Student: A tyrosine on a loop marks one end of this site, next to a β-strand and a helix. What protein is it?

Tutor: A fungal Rad50/SbcC-type AAA domain-containing protein, paired here with a 72-residue minibinder. Everything we say about binding comes from computed structures, not measurements.

Student: The target sequence is MASLDKMAVRGIRSFDDKSIHMIQFFSPLTVIVGYNGSGKTTIIECLKYATTGDLPPNTKGGAFVHDPNMATSHEVKAQVRLRFYNTNKVRINCVRNLQVTKKRAGGLTMKTLESLLQVDDENKPRNKVSLLHDPSSCD

The starting binder, our first reference, is NNYLRSQFNPIDQRLRSPDGFEFQVLRQNPNIVVIAVTLPEEEDEEEDEERLRELIARGIRQAREIARRLLQ

Backbone model:
Amino acid sequence: MASLDKMAVRGIRSFDDKSIHMIQFFSPLTVIVGYNGSGKTTIIECLKYATTGDLPPNTKGGAFVHDPNMATSHEVKAQVRLRFYNTNKVRINCVRNLQVTKKRAGGLTMKTLESLLQVDDENKPRNKVSLLHDPSSCD
Amino acid sequence: NNYLRSQFNPIDQRLRSPDGFEFQVLRQNPNIVVIAVTLPEEEDEEEDEERLRELIARGIRQAREIARRLLQ
Repeated sequence: MASLDKMAVRGIRSFDDKSIHMIQFFSPLTVIVGYNGSGKTTIIECLKYATTGDLPPNTKGGAFVHDPNMATSHEVKAQVRLRFYNTNKVRINCVRNLQVTKKRAGGLTMKTLESLLQVDDENKPRNKVSLLHDPSSCD
Repeated sequence: NNYLRSQFNPIDQRLRSPDGFEFQVLRQNPNIVVIAVTLPEEEDEEEDEERLRELIARGIRQAREIARRLLQ
């Protein structure tokens, strides 16, 4: 069975793009506690996004990314990074990137940037094994 | 994304307890459970650390019970 290790979140919902928020997971259970609005739902949304590539409902207008007005910026870049162990206990990083830019007429434009899936070799942390091109996918 | 779907099969559930806790239960596979516990809202201005600690402990206890049933 795969297991989760940790997740890093930047620029999502209430989490601004200037700091990285780390979430440590535990096997088999992780419990996140807080009042409504404390960011716990955001953590669940990030985990689902990292593992599926699917954004939360009603966020195609850019609502998932931290509001540029809150960041006092024209654009916000968001990243979700999930480190997990696959069924063979290989450590893997999954990275999702988003960007939101303020429109001239008001409102937001969201772009899905690169997504990356890479093996995190313990002996060579800089080693980027090509899991992104899986021959079994036949593309 | 196909590789990720082979490693994770997320199931998302929402539960409520009679005493006002809400749970969002995410099971990524049979061995990974993440539970977000929403504490009951208190309008009391006398909210203190002991009360908060008790609420958190109750929330965690209930989350552990939910997980126990899911993981068996």

Binder L71, in the second helix, rests against target P28. What does L71->Y do?

Tutor: It ranks about the same, so the reference stays. The tyrosine finds no steady partner, suggesting that this contact matters little.

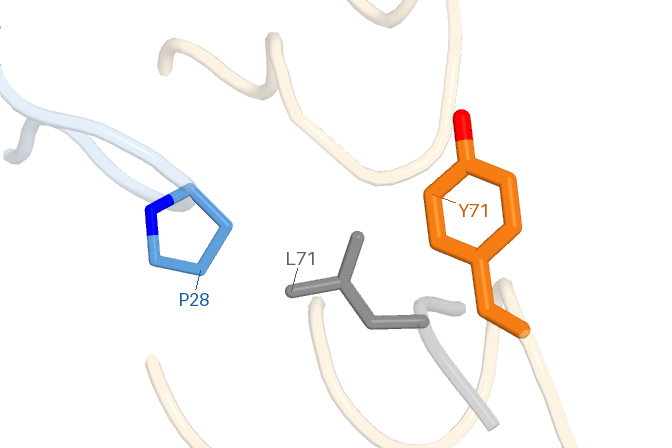
L71->Y beside target P28, with the old side chain gray, the new one orange and target residues blue. The close-ups each come from a single predicted structure, whose polar contacts are dashed; only those that persist from model to model count as bonds in the text.

Student: Binder loop residue L39 touches target V33, G34 and Y35, with a backbone hydrogen bond to G34. What about L39->M?

Tutor: The ranking is unchanged. Methionine, similarly hydrophobic, preserves all those contacts.

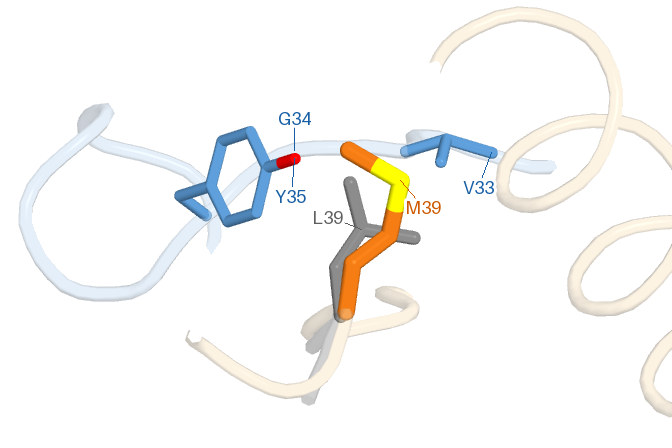
L39->M with target V33, G34 and Y35.

Student: In the binder's third strand, V37 pairs with the backbone of target I32 and G34 and touches target V33. And V37->A?

Tutor: It ranks level. Alanine gives up the side-chain contact but keeps the backbone bonds, which probably matter more.

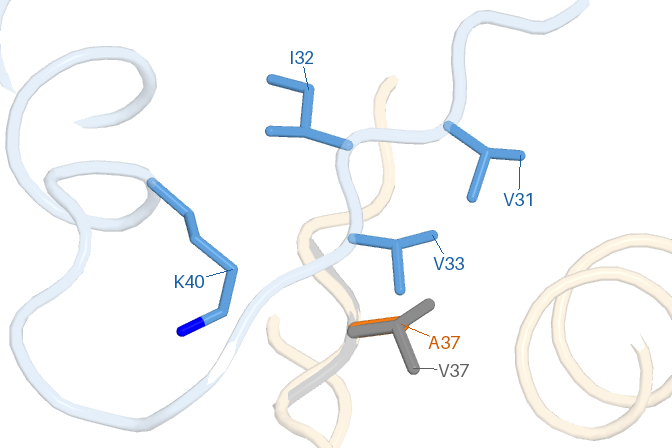
V37->A with target V31, I32, V33 and K40.

Student: Next is L26->K/E42->I/R64->M. Binder L26, in the second strand, lies against target I44, L47 and K48; the other two only graze the target.

Tutor: That ranks far lower, with no reliable binding arrangement. Putting a positive charge on a hydrophobic patch beside a lysine is a plausible cause, though it isn't tested alone.

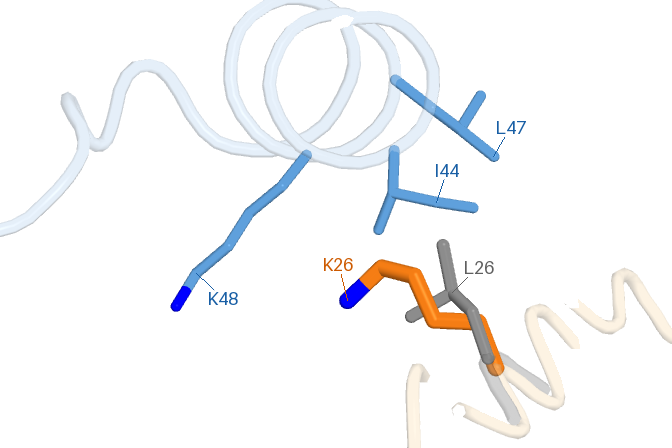
L26->K with target I44, L47 and K48.

Student: I32->Q/I35->A/A36->G alters the third strand. These residues touch target A2 to L4, L29 and K40, respectively.

Tutor: It holds its rank. Glutamine hydrogen-bonds to the backbone of target L4 and F26, and alanine retains the strand pairing, perhaps offsetting the lost packing.

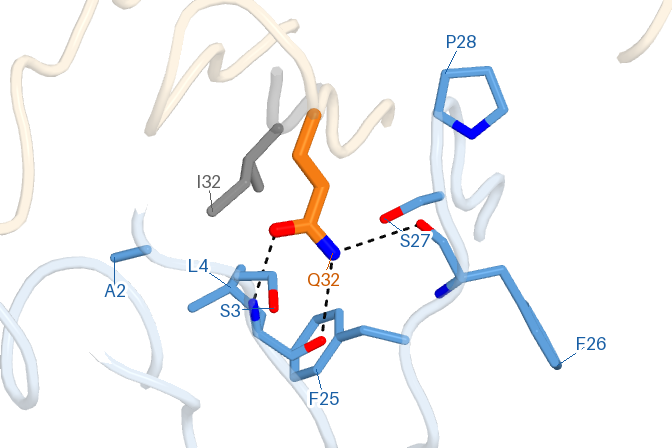
I32->Q with target A2 to L4 and F25 to P28.

Student: What of L26->V/V34->R/I60->T? Besides L26, it changes V34, which contacts target F25, T30 and I44, and helical I60, which contacts target V33.

Tutor: The design ranks much lower, and its placement is uncertain. Arginine probably suits that largely nonpolar surface poorly, but three hydrophobic contacts change together.

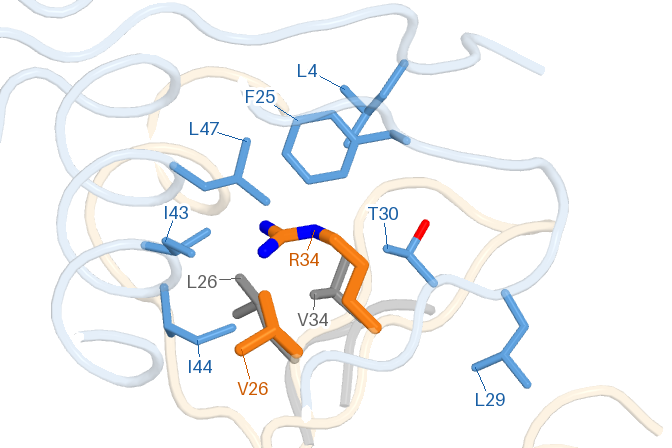
V34->R and L26->V overlaid on the reference pose, with target F25, T30, I44 and L47.

Student: I32->T/E42->D/E47->I changes the isoleucine by target A2 to L4, plus two loop glutamates that brush target Y35.

Tutor: It ranks neither higher nor lower. Threonine still touches target L4 and hydrogen-bonds to the A2 backbone, so a small polar group seems acceptable.

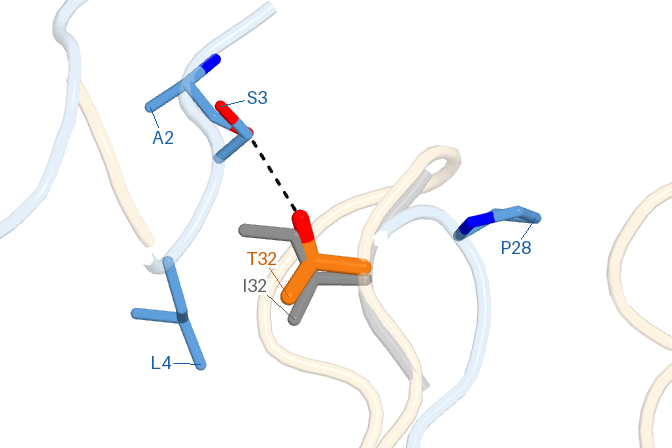
I32->T with target A2, S3, L4 and P28.

Student: And N1->L/I35->Y/V37->M? Binder N1 hydrogen-bonds to target R96, while I35 and V37 pair with the target strand and touch L29 and V33.

Tutor: Far lower, without a trustworthy pose. Larger side chains may crowd the paired strands, and leucine cannot make asparagine's side-chain hydrogen bond.

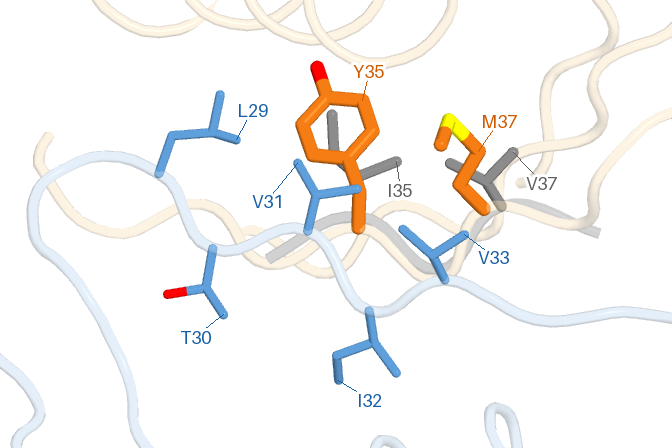
V37->M and I35->Y with target L29 through V33.

Student: In A36->P/E47->D/L71->M, the old residues touch target K40, Y35 (faintly) and P28. How does it fare?

Tutor: It ranks much lower, and no dependable complex emerges. Proline lacks a backbone NH and distorts strands, making it the likeliest cause.

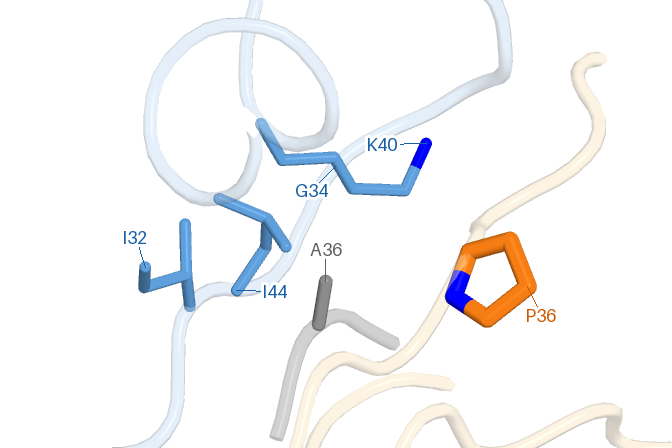
A36->P overlaid on the reference pose, with target I32, G34, K40 and I44.

Student: R5->H/V37->Q/R64->I replaces the valine against target V33 and two helical arginines that skim target T52 and L29.

Tutor: This step ranks far lower too, with no convincing pose. Since alanine is tolerated at binder position 37 and both combinations with longer residues fare badly, space there may be limited.

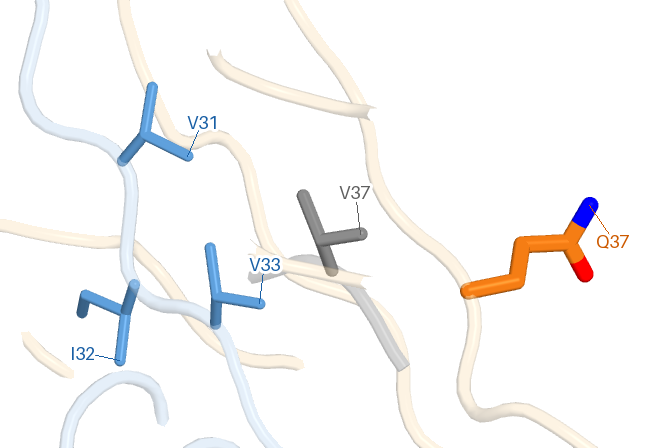
V37->Q overlaid on the reference pose, with target V31, I32 and V33.

Student: What about L39->P/L52->Y/I56->S? Binder L39 lies along target V33 to Y35; in the second helix, L52 meets target Y35 and I56 meets target V33.

Tutor: It ranks higher and becomes the reference. Proline keeps the packing without the backbone bond, tyrosine rests on target Y35, and serine hardly reaches the target. A stiffer loop or aromatic contact may help, but neither is isolated.

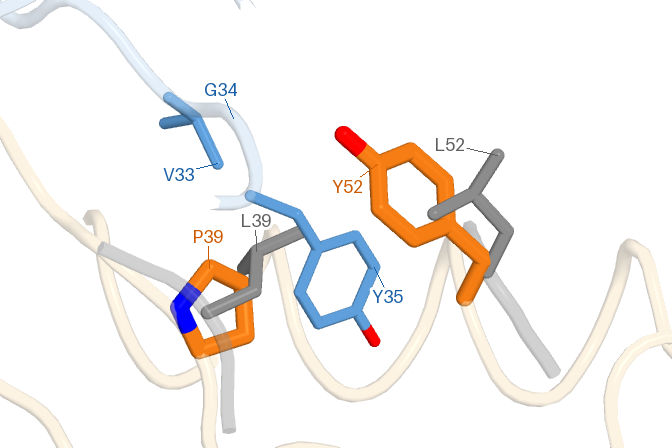
L39->P and L52->Y with target V33, G34 and Y35.

Student: Now Y3->Q/R5->P/N31->I. Binder Y3, in the first helix, hydrogen-bonds to target N86 and touches I92 and L117. R5 has no steady partner, and N31 touches target M1.

Tutor: The result ranks lower. The binder shifts: its glutamine meets target T52, its isoleucine pairs with target P28 and T30, and bonds to target R96 and T87 disappear. Losing the ring or adding proline may unsettle that helix.

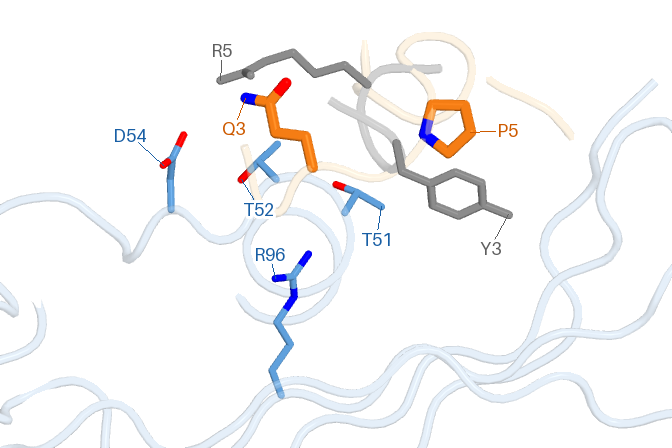
Y3->Q and R5->P, with the old binder overlaid on the new pose, near target T51, T52 and R96.

Student: And Q7->N/L26->F/Y52->L? Binder Q7, in the first helix, touches target F84 and N86 and bonds to the T87 backbone. L26 covers target I44, L47 and K48, and Y52 meets target Y35.

Tutor: Lower than the reference. Phenylalanine keeps leucine's partners, while the new asparagine and leucine make only faint contacts. This step cannot separate their effects.

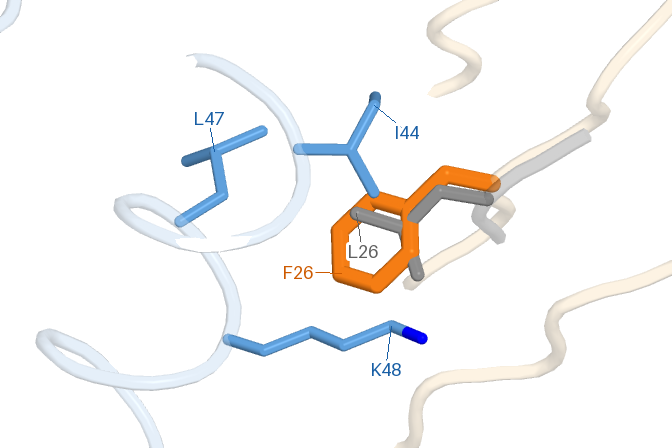
L26->F with target I44, L47 and K48.

Student: Q24->I/I32->K/E41->P changes strand residues against target I44 and A2 to L4, plus a loop residue grazing target Y35.

Tutor: It ranks far lower. Lysine leaves target L4 and hydrogen-bonds to S27, and isoleucine scarcely reaches target I44. Lost packing could explain it, though the proline may contribute.

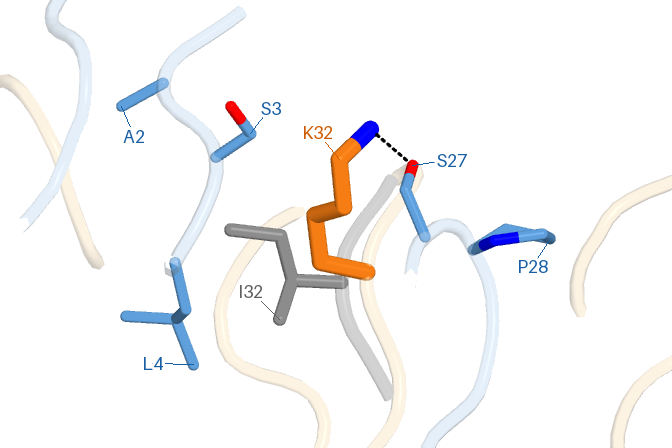
I32->K with target S3, L4 and S27.

Student: What does Q7->N do alone, given glutamine's contacts with target F84, N86 and T87?

Tutor: It ranks higher and is carried forward. Asparagine touches only target A2, so contacts don't explain the gain. The earlier drop now points to L26->F, Y52->L or the combination.

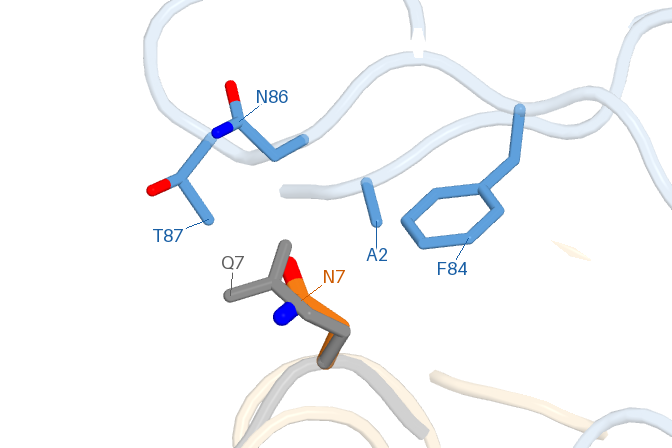
Q7->N with target A2, F84, N86 and T87.

Student: Consider I11->V/D12->E/I32->V. In the binder's first strand, I11 has no steady partner and D12 forms a salt bridge with target K48. I32 sits by target A2 to L4.

Tutor: The rank holds. Glutamate preserves the salt bridge and valine still reaches target L4, apparently enough in both places.

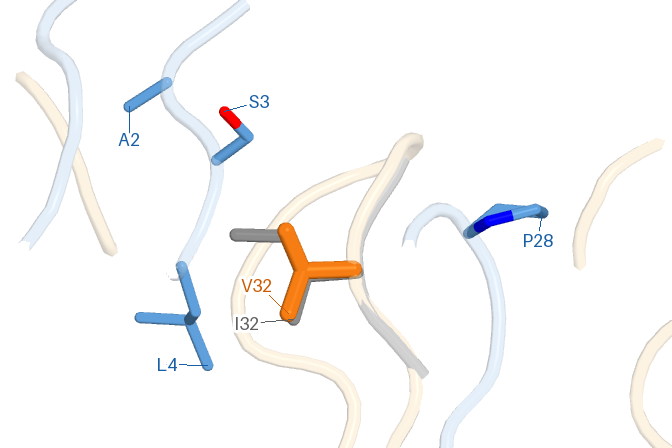
I32->V with target A2, S3, L4 and P28.

Student: And N1->E/N2->K/V34->L? Binder N1 bonds to target T52 and R96, N2 brushes target S137, and V34 contacts target F25, T30 and I44.

Tutor: It ties with the reference. The first two positions lose contact, while leucine settles against target T30 and I32. New contacts from the first helix may compensate.

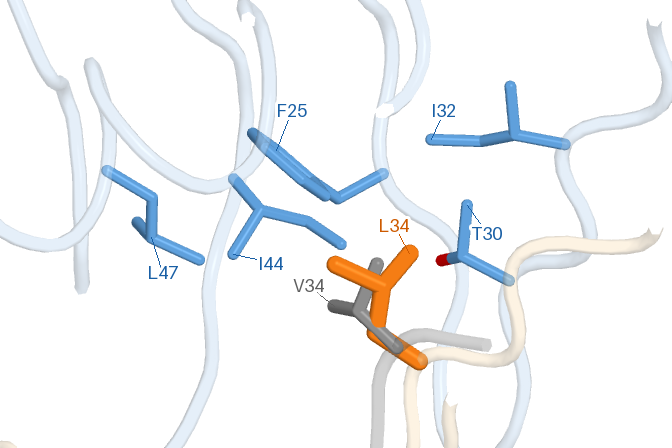
V34->L with target F25, T30, I32, I44 and L47.

Student: Then Q28->L/D44->G/L71->M. Binder Q28, in the second strand, touches target L47 and hydrogen-bonds to T51. Loop residue D44 has no steady partner, and L71 meets target P28.

Tutor: This ranks higher, giving a new reference. Leucine reaches target L4, methionine stays on target P28, and binder V34 gains target L47. Better hydrophobic packing is plausible, although the three replacements share the credit.

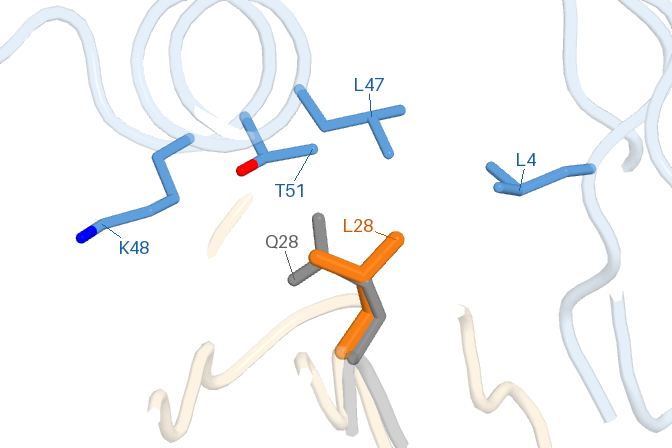
Q28->L with target L4, L47, K48 and T51.

Student: What about L28->I/V33->A/Y52->E? Those binder residues rest on target L4, L29 and Y35, respectively.

Tutor: It ranks far lower. Isoleucine switches to target L47, alanine keeps its backbone bonds but loses target L29, and glutamate leaves target Y35. These combined packing losses probably account for it.

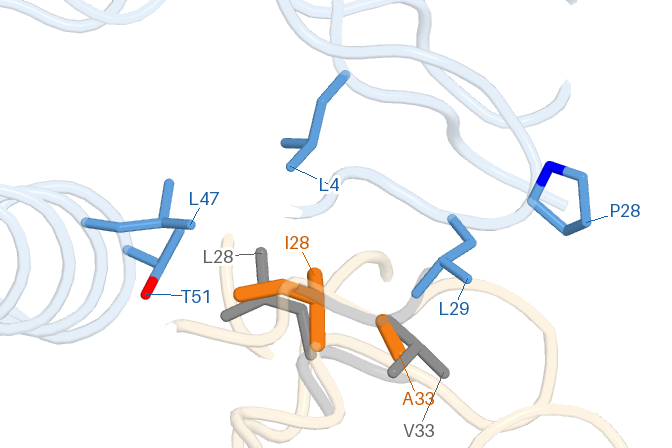
V33->A and L28->I with target L4, P28, L29 and L47.

Student: Which design is best overall?

Tutor: The one carrying Q7->N/Q28->L/L39->P/D44->G/L52->Y/I56->S/L71->M. It ranks far higher than the start, with a confidently predicted interface.

Its sequence is NNYLRSNFNPIDQRLRSPDGFEFQVLRLNPNIVVIAVTPPEEEGEEEDEERYRELSARGIRQAREIARRLMQ

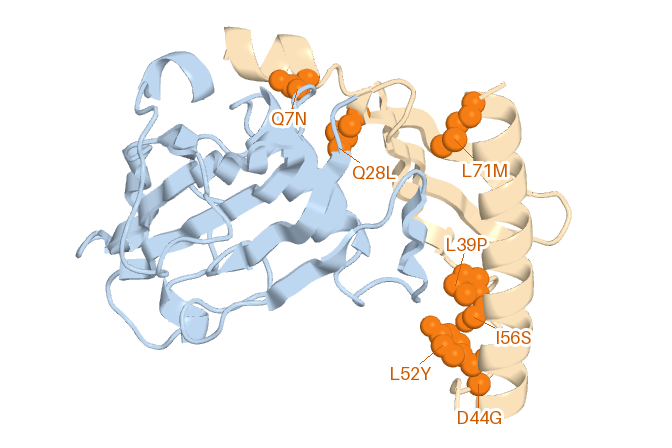
The final complex, with the target pale blue, the binder pale orange and side chains that differ from the start as orange spheres.

Student: So what does this target want from a binder?

Tutor: The predictions favor a strand at binder positions 33 to 37, paired with the backbone from target P28 to G34 and bearing compact, mostly nonpolar side chains. They favor leucines at binder 26 and 28 against the target's I44/L47 patch and L4, and an acid at binder 12 facing target K48. Binder Y3, L4 and F8 cover the area around target F84, with asparagine preferred to glutamine at binder 7. Binder P39 and Y52 meet target Y35, while binder 32 accepts several uncharged residues.

On evidence from combined replacements, the predictions argue against proline within the pairing strand, long side chains at binder 37, positive charges at binder 26, 32 or 34, and giving up the tyrosines at binder 3 and 52.